Editing a nanobody against an Acidithiobacillus sulfotransferase

The target was a sulfotransferase family protein from Acidithiobacillus, possibly a single domain of it: MVYFDQSKRLLFIHNPKTGGSSIRRILSLHDHGNARFIHVSTYELKDCILQELWDQYFIFAMVRNPWQRIVSLYYYHRSVGYARWAGLTDHHLLARYYNFSEWMDFNLKHEKSIWFGIPQNIWIDGVPNVGMYESFDDFISSICQKFDVVYENIVVNKGEADQSTYKDHFVKQEHIDYIGKIDHVIIDRFGYSF

The starting binder was a nanobody of 126 residues: QVQLVESGGGLVQPGGSLRLSCAASGSIVSRNTMGWYRQAPGKQRELVAHIFRKGYTAYADSVKGRFTISRDNAKNTVYLQMNSLKPEDTAVYYCNEIRVILPDDPYEDGEIIESWGQGTQVTVSS

Predicted structure:
Amino acid sequence: MVYFDQSKRLLFIHNPKTGGSSIRRILSLHDHGNARFIHVSTYELKDCILQELWDQYFIFAMVRNPWQRIVSLYYYHRSVGYARWAGLTDHHLLARYYNFSEWMDFNLKHEKSIWFGIPQNIWIDGVPNVGMYESFDDFISSICQKFDVVYENIVVNKGEADQSTYKDHFVKQEHIDYIGKIDHVIIDRFGYSF
Amino acid sequence: QVQLVESGGGLVQPGGSLRLSCAASGSIVSRNTMGWYRQAPGKQRELVAHIFRKGYTAYADSVKGRFTISRDNAKNTVYLQMNSLKPEDTAVYYCNEIRVILPDDPYEDGEIIESWGQGTQVTVSS
Repeated sequence: MVYFDQSKRLLFIHNPKTGGSSIRRILSLHDHGNARFIHVSTYELKDCILQELWDQYFIFAMVRNPWQRIVSLYYYHRSVGYARWAGLTDHHLLARYYNFSEWMDFNLKHEKSIWFGIPQNIWIDGVPNVGMYESFDDFISSICQKFDVVYENIVVNKGEADQSTYKDHFVKQEHIDYIGKIDHVIIDRFGYSF
Repeated sequence: QVQLVESGGGLVQPGGSLRLSCAASGSIVSRNTMGWYRQAPGKQRELVAHIFRKGYTAYADSVKGRFTISRDNAKNTVYLQMNSLKPEDTAVYYCNEIRVILPDDPYEDGEIIESWGQGTQVTVSS
């Protein structure tokens, strides 16, 4: 999904599972309302808008530790908010009743969800301003300061404690290796490790 | 309205085999996720296996490699083949059906509806 504020010329490219809901709230961003912009890549977005408009906006996106991000996706699939997952009932029920390793094996060996196995670089390649989820406060507060938005961070920090346990979900080395291979570009660029 | 009737339980020696059946009426087994659960005396009901709408099967760690869930769509029946049985497999085994109900409003959460059979006793003793 692409989110924007036209008056500030601020544009957020939403890489899934990188804090998008918090960013939208903090910066009071609006969705375009066009379904074709749901979680689009930078290449798809540039094809849809003129270069002049691209150059006028402060365009940003987020990245996240790839192994933590995929665990966040697993917990998202446990949600019954199924309208986004039409035809993906098996992914939801598998995440609901089985552990992360079974959910990974289902995605790898049977059927992938729409975001599973897609490198984060698809959403961030060519984006001028890329922040790390692990440094969320520093990055988002700098944007808030640039655009005269009051940064209300106190409510958003609760998720960081859960980040220290993502490794416990990985009991198969092949799952660790798969995620590392898929996201190797952002791992190298941002210095991520398992 | 949905009725699930288990059969095939009984007494068996360790290392033996049993095949449980779950005949469904009022629903179609190929359109829903079907499962087997078990409950030992004084314990909570625990998951054994599921067969999903598209035919993927998944198992609790304690039964992997020994139990196989399957279905026969023509008979509207789900099976649990239990091999290499152990005394700790002694329980009442329940068939269940899981339906996911999607609301018309995409911003509302869906619902999960579970239907259960009456259970069949499996006893593994020396």

The target's site combined helical residues, including Asp90, Leu93, Leu94, Tyr97, Glu102, Phe106 and His110, with loop residues at Val80 to Trp85 and Tyr98. The nanobody engaged it mainly through its CDR2 and CDR3 loops. Residues are numbered sequentially along each chain, without an antibody numbering scheme.

All structures and binding outcomes here were computational estimates, and none was measured. Each mutant was built on and compared with the baseline, the best design up to that point. Edits always refer to the binder.

The first mutant, H50V, had much lower predicted affinity than the starting design. His50 in the binder's CDR2 had rested against target Tyr97 and Tyr98 and hydrogen-bonded to the latter. Valine has neither a ring nor a polar side chain, which may explain why no reliable complex emerged.

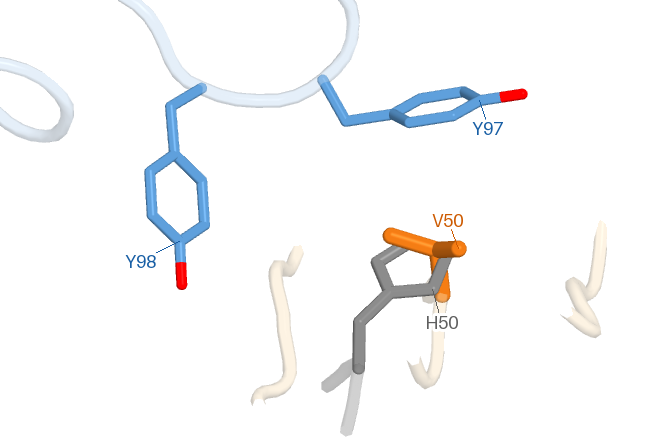
H50V beside target Tyr97 and Tyr98, with the old side chain in gray, the new one in orange and target residues in blue. Each close-up shows one of several predicted models, with close polar atoms joined by dashes; the text follows the consensus of the predictions, so the two can differ.

T33I/K54S was also expected to reduce affinity sharply. Binder Thr33 in CDR1 had lain against target Leu93, while binder Lys54 in CDR2 had formed a salt bridge with target Glu111. The mutant could not be placed with confidence, and the pairing left the responsible edit unclear.

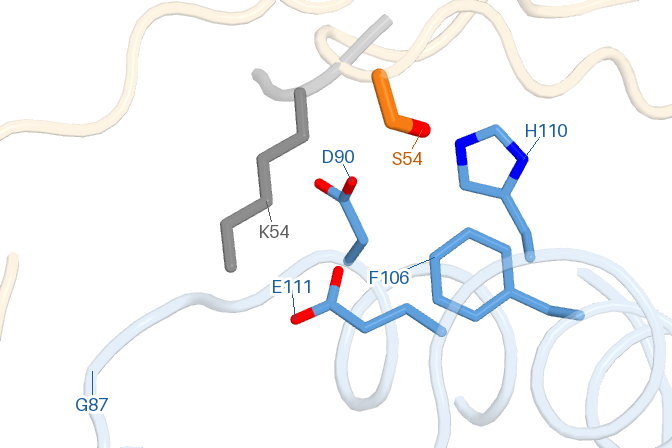
K54S near target Asp90, His110 and Glu111.

With A58G/Y59F, predicted affinity fell steeply and the binding mode became uncertain. In CDR2, Ala58 had contacted target Tyr98 and Glu102 and made a backbone hydrogen bond to Tyr98, which binder Tyr59 only grazed. Glycine removes a methyl group and loosens the backbone, a plausible cost, although the lost tyrosine hydroxyl could also have mattered.

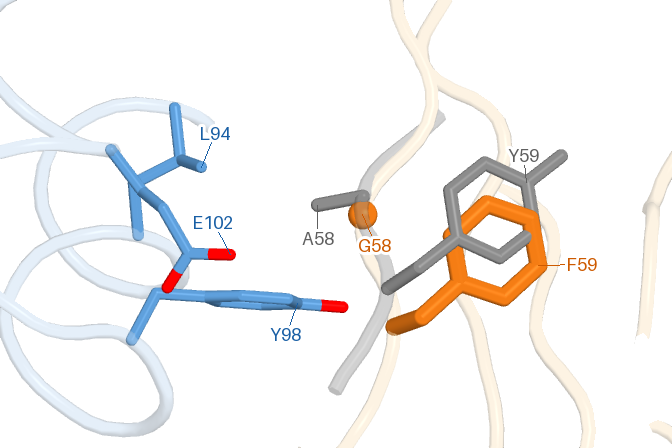
A58G/Y59F near target Leu94, Tyr98 and Glu102.

H50N/I98H gave far lower predicted affinity, without a dependable complex. Asparagine can hydrogen-bond but lacks the ring that binder His50 laid against the target's tyrosines. In CDR3, Ile98 had covered target Leu93 and Tyr97, a largely nonpolar patch that may suit histidine poorly. Either edit could have been responsible.

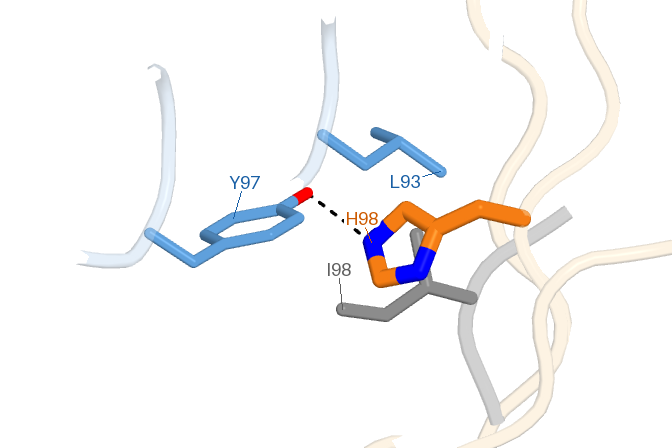
I98H beside target Leu93 and Tyr97.

H50F/I112T was likewise expected to reduce affinity greatly, and its placement was unresolved. Phenylalanine kept a ring at binder position 50 but could not supply a side-chain hydrogen bond to target Tyr98. Threonine also shortened the CDR3 side chain that had leaned on target Arg96. The substitutions together suggested that His50 offered both shape and polarity, though only valine was tested alone.

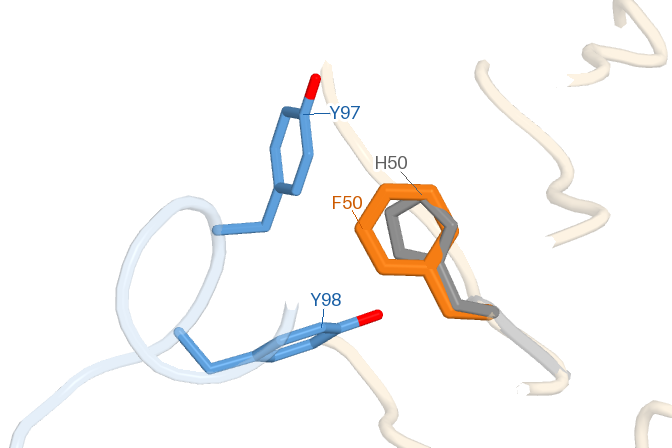
H50F beside target Tyr97 and Tyr98, with the mutant laid onto the earlier design's pose.

For A58Q, predicted affinity was lower. Binder Gln58 kept the backbone hydrogen bond and contact with target Tyr98, and traded contact with target Glu102 for Leu94. Its neighbors suffered: binder Phe52 left target Tyr98, and binder Tyr56 lost both its contact with target Leu94 and its hydrogen bond to Glu102. The longer side chain apparently crowded a space that alanine had fitted.

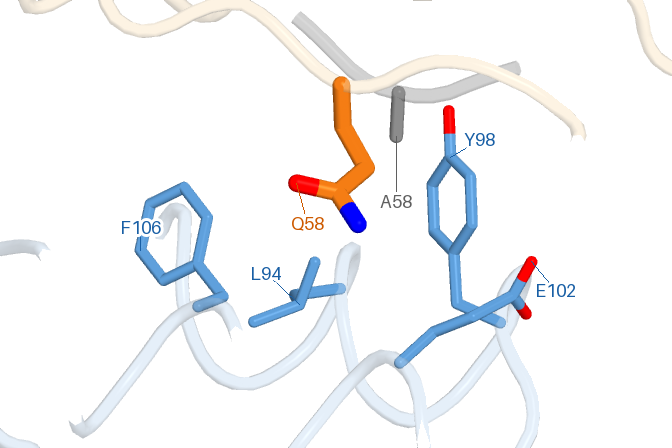
A58Q among target Leu94, Tyr98, Glu102 and Phe106.

The CDR3 pair L102I/D109S was expected to reduce affinity. Binder Leu102 had sat against target Tyr82, whereas isoleucine only brushed target Gly87. At binder position 109, faint contact shifted from target Val80 and Gly81 to Arg84. Losing the tyrosine contact or the aspartate's charge might have loosened the loop's hold.

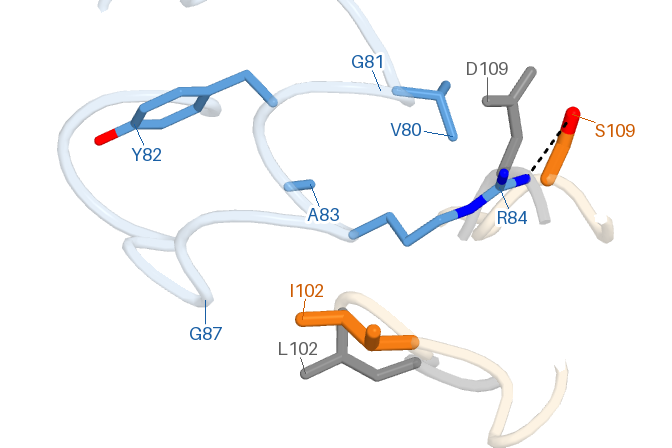
L102I/D109S near target Val80 to Arg84 and Gly87.

Predicted affinity was much lower for K54Y/Y56F, which yielded no trustworthy complex. Binder Tyr56 in CDR2 had nestled among target Leu94, Phe106 and His110 while hydrogen-bonding to Glu102. Phenylalanine removed its hydroxyl, and the other edit replaced the lysine that paired with target Glu111 with a bulky ring. Their effects could not be separated.

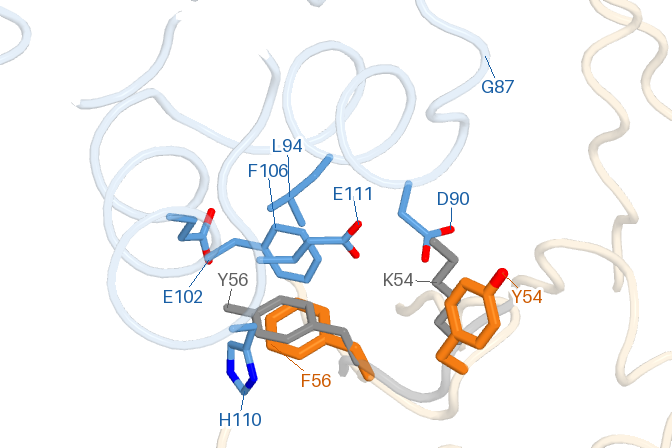
K54Y/Y56F near target Asp90, Leu94, Glu102, Phe106, His110 and Glu111.

K54S/I101T was expected to enhance affinity and became the baseline. Binder Ser54 gave up the salt bridge to target Glu111, but touched His110 and hydrogen-bonded to Asp90 through both backbone and side chain. Binder Arg53 meanwhile lost its salt bridge to that aspartate. Position 101 in CDR3 had no lasting target contact before or after, so serine was the likelier contributor, though it was not isolated. This also cast suspicion on T33I in the earlier pair containing K54S.

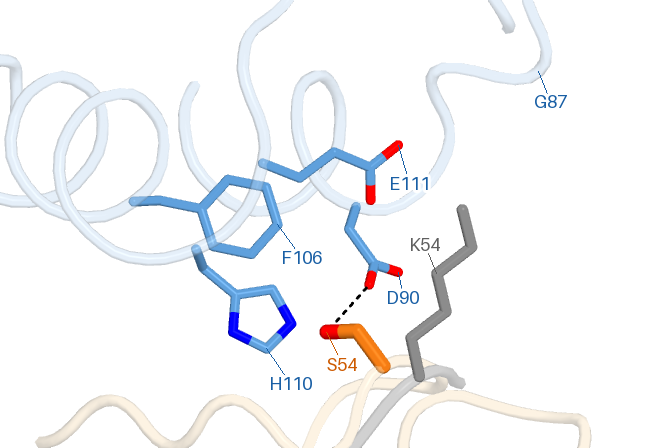
K54S beside target Asp90, Phe106, His110 and Glu111.

Against this new baseline, Y56F/E114Q had far lower predicted affinity and no credible placement. Binder Glu114 in CDR3 had only skimmed target Tyr97, while binder Tyr56 again lost the hydroxyl that bonded to target Glu102. The recurrence pointed toward that hydrogen bond, although Y56F never appeared alone.

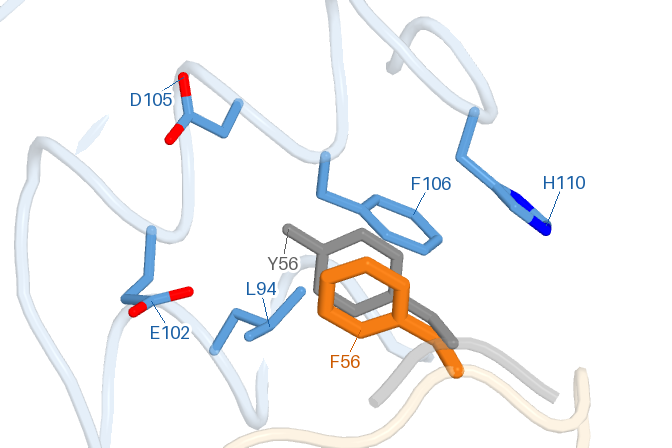
Y56F among target Leu94, Glu102, Asp105, Phe106 and His110.

R53Y/P106Q left predicted affinity essentially unchanged and was not kept. Binder Arg53 in CDR2 had been only marginally touching target Thr89 and Asp90, and Pro106 in CDR3 had made a backbone hydrogen bond to target Arg84. Neither replacement held a steady contact. Binder Leu47, in the framework, gained contact with target Tyr97, while binder Val100 lost target Leu93, so the changes may have balanced out.

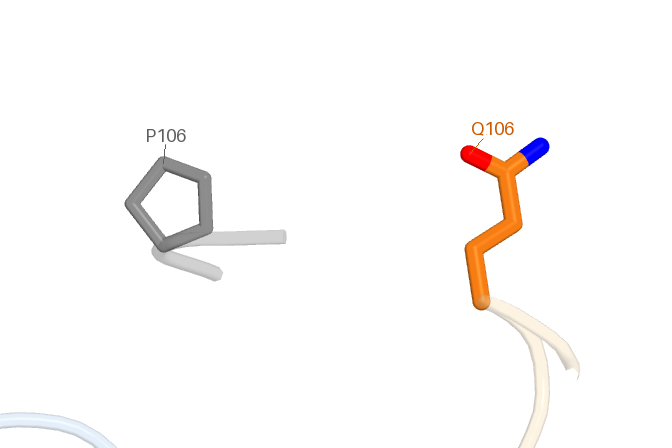
P106Q, with the old binder laid onto the new pose and no target residue close enough to draw.

A large drop in predicted affinity followed F52W/E108F, with no well-defined complex. Binder Phe52 in CDR2 had been surrounded by target Asp90, Leu93, Leu94 and Tyr98, whereas binder Glu108 in CDR3 lay at the fringe near target Arg84. Tryptophan may have been too large for that enclosed position, but E108F could have contributed.

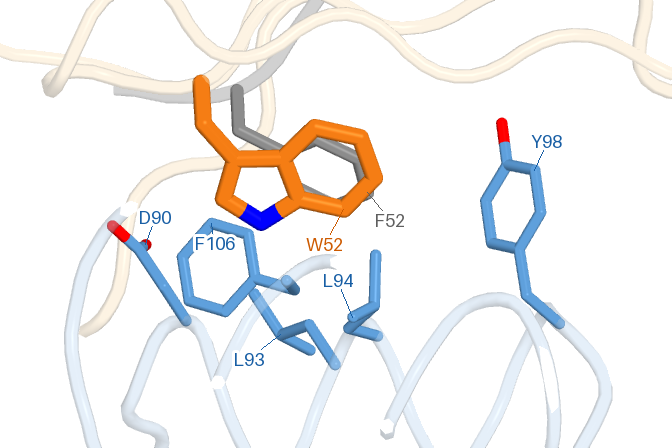
F52W among target Asp90, Leu93, Leu94, Tyr98 and Phe106.

L102P/G110A lowered predicted affinity. In this baseline, binder Leu102 had no persistent target contact, and proline made none either. Binder Gly110 had grazed target Gly81, which alanine did not, and the backbone hydrogen bond from binder Pro106 to target Arg84 disappeared. Both edits restrict backbone freedom, so they may have reshaped CDR3.

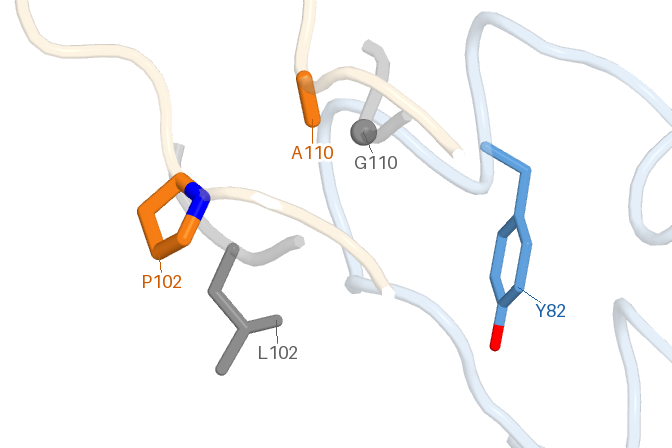
L102P/G110A with target Tyr82.

S54E/I112Y was expected to reduce affinity severely, and no convincing complex formed in the model. Glutamate replaced the binder serine that bonded to target Asp90, bringing like charges together. Tyrosine added bulk where binder Ile112 had met target Arg96, but its own effect could not be judged from this pair.

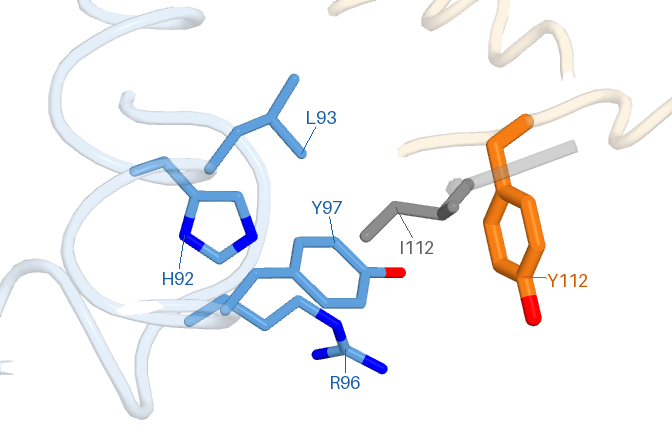
I112Y near target His92, Leu93, Arg96 and Tyr97, with the mutant laid onto the earlier design's pose.

S54A alone gave much lower predicted affinity. Binder Ala54 scarcely reached target Asp90, losing the hydrogen bonds to it and the contact with target His110. Binder Arg53 regained its salt bridge to Asp90 and binder Ile112 picked up target Leu93, yet these did not compensate. Because alanine differs from serine only by a hydroxyl, this was good evidence that the hydroxyl mattered in the model.

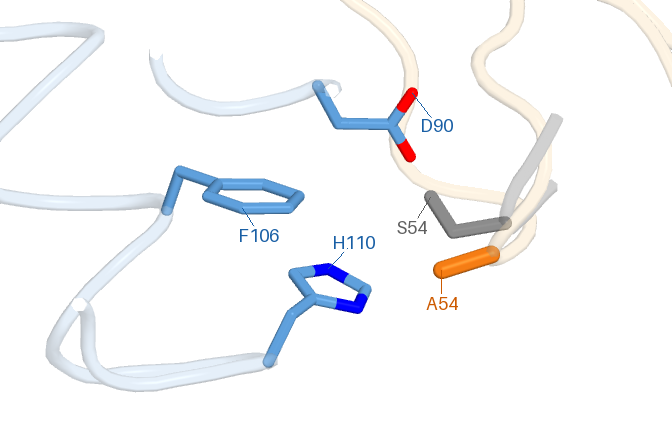
S54A beside target Asp90, Phe106 and His110.

Predicted affinity was also far lower with S54E by itself, and the binder's position was again uncertain. Glutamate's side chain cannot replace serine as a hydrogen-bond donor to target Asp90, and was probably repelled by both that residue and target Glu111. This edit was therefore enough to account for the large loss in S54E/I112Y.

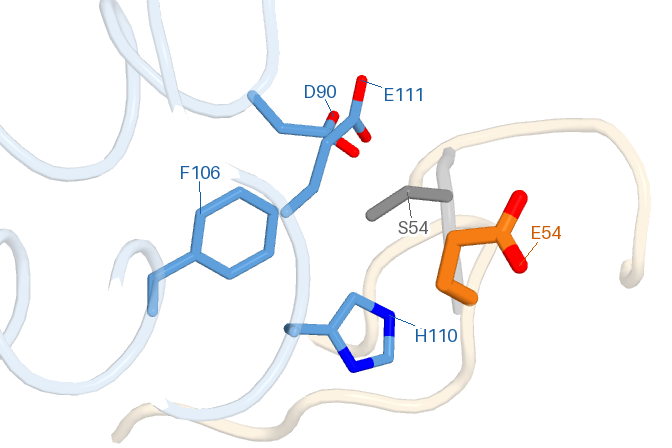
S54E near target Asp90, Phe106, His110 and Glu111.

I98F was expected to reduce affinity drastically and produced no reliable arrangement. Phenylalanine preserved the hydrophobic character of binder Ile98, so the problem was probably shape. Together with the earlier histidine, it suggested that a flat ring fitted less well against target Leu93 and Tyr97 than a branched aliphatic side chain.

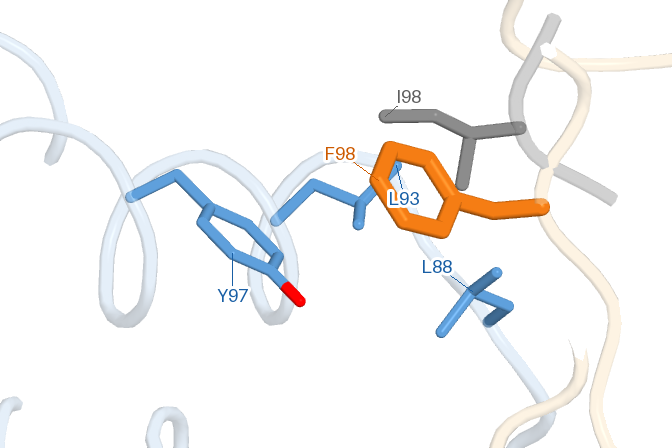
I98F near target Leu88, Leu93 and Tyr97.

With E108R, predicted affinity was higher, and the edit was carried forward. Binder position 108 made only glancing contact with target Arg84 before and after, while binder Leu102 gained contact with target Ala86. The direct contacts did not explain the gain, since an arginine near another arginine is not obviously favorable. A shift in CDR3 conformation was one possibility.

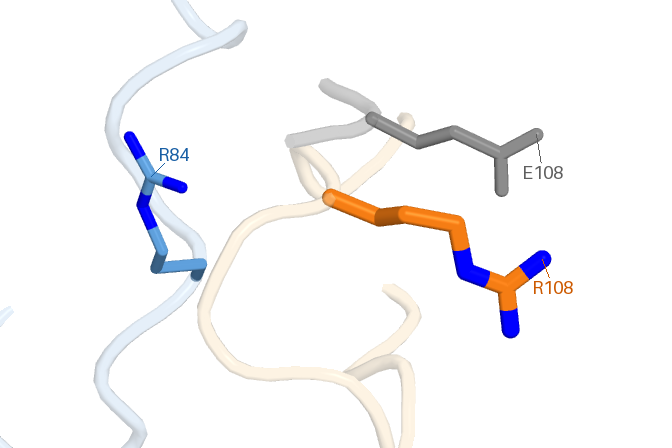
E108R near target Arg84.

The best design overall carried K54S/I101T/E108R: QVQLVESGGGLVQPGGSLRLSCAASGSIVSRNTMGWYRQAPGKQRELVAHIFRSGYTAYADSVKGRFTISRDNAKNTVYLQMNSLKPEDTAVYYCNEIRVTLPDDPYRDGEIIESWGQGTQVTVSS

Its predicted affinity was far higher than that of the starting design, although the modelled interface was only moderately confident. The central contacts remained, with binder Ser54 now bonded to target Asp90. At the edge, binder Arg53 hydrogen-bonded to the backbone of target Ala86, and binder Asp109 formed a salt bridge with target Arg84.

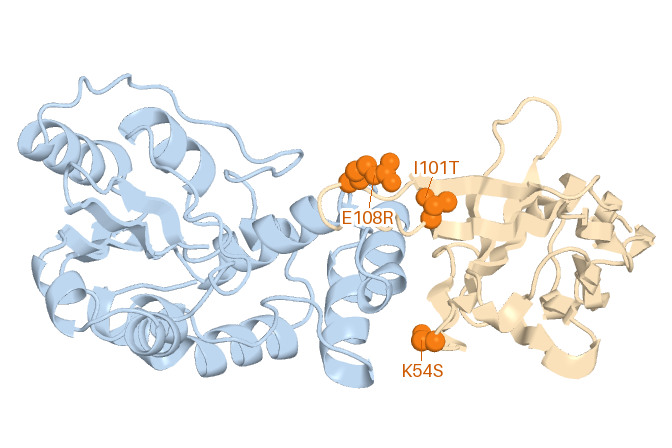
The whole final complex, with the target in pale blue, the binder in pale orange and side chains that differ from the start as orange spheres.

For this target, the predictions favored a close fit around its Leu93, Leu94, Tyr97 and Tyr98. On the binder, that meant a polar ring at His50, a modest aromatic at Phe52, a small side chain at Ala58 and a branched aliphatic at Ile98, supported by Thr33, Leu47 and Val100. They also favored hydroxyls facing the target's acids: binder Ser54 for Asp90 and, less certainly, binder Tyr56 for Glu102, which also formed a salt bridge with framework Lys64. Arginine was preferred at binder position 108, for reasons that remained unclear.

The predictions disfavored added bulk in the center, a negative charge or a missing hydroxyl in place of Ser54, and, more tentatively, edits that constrained CDR3. The clearest lessons came from single edits at binder positions 50, 54, 58 and 98, while preferences drawn only from paired edits remained provisional.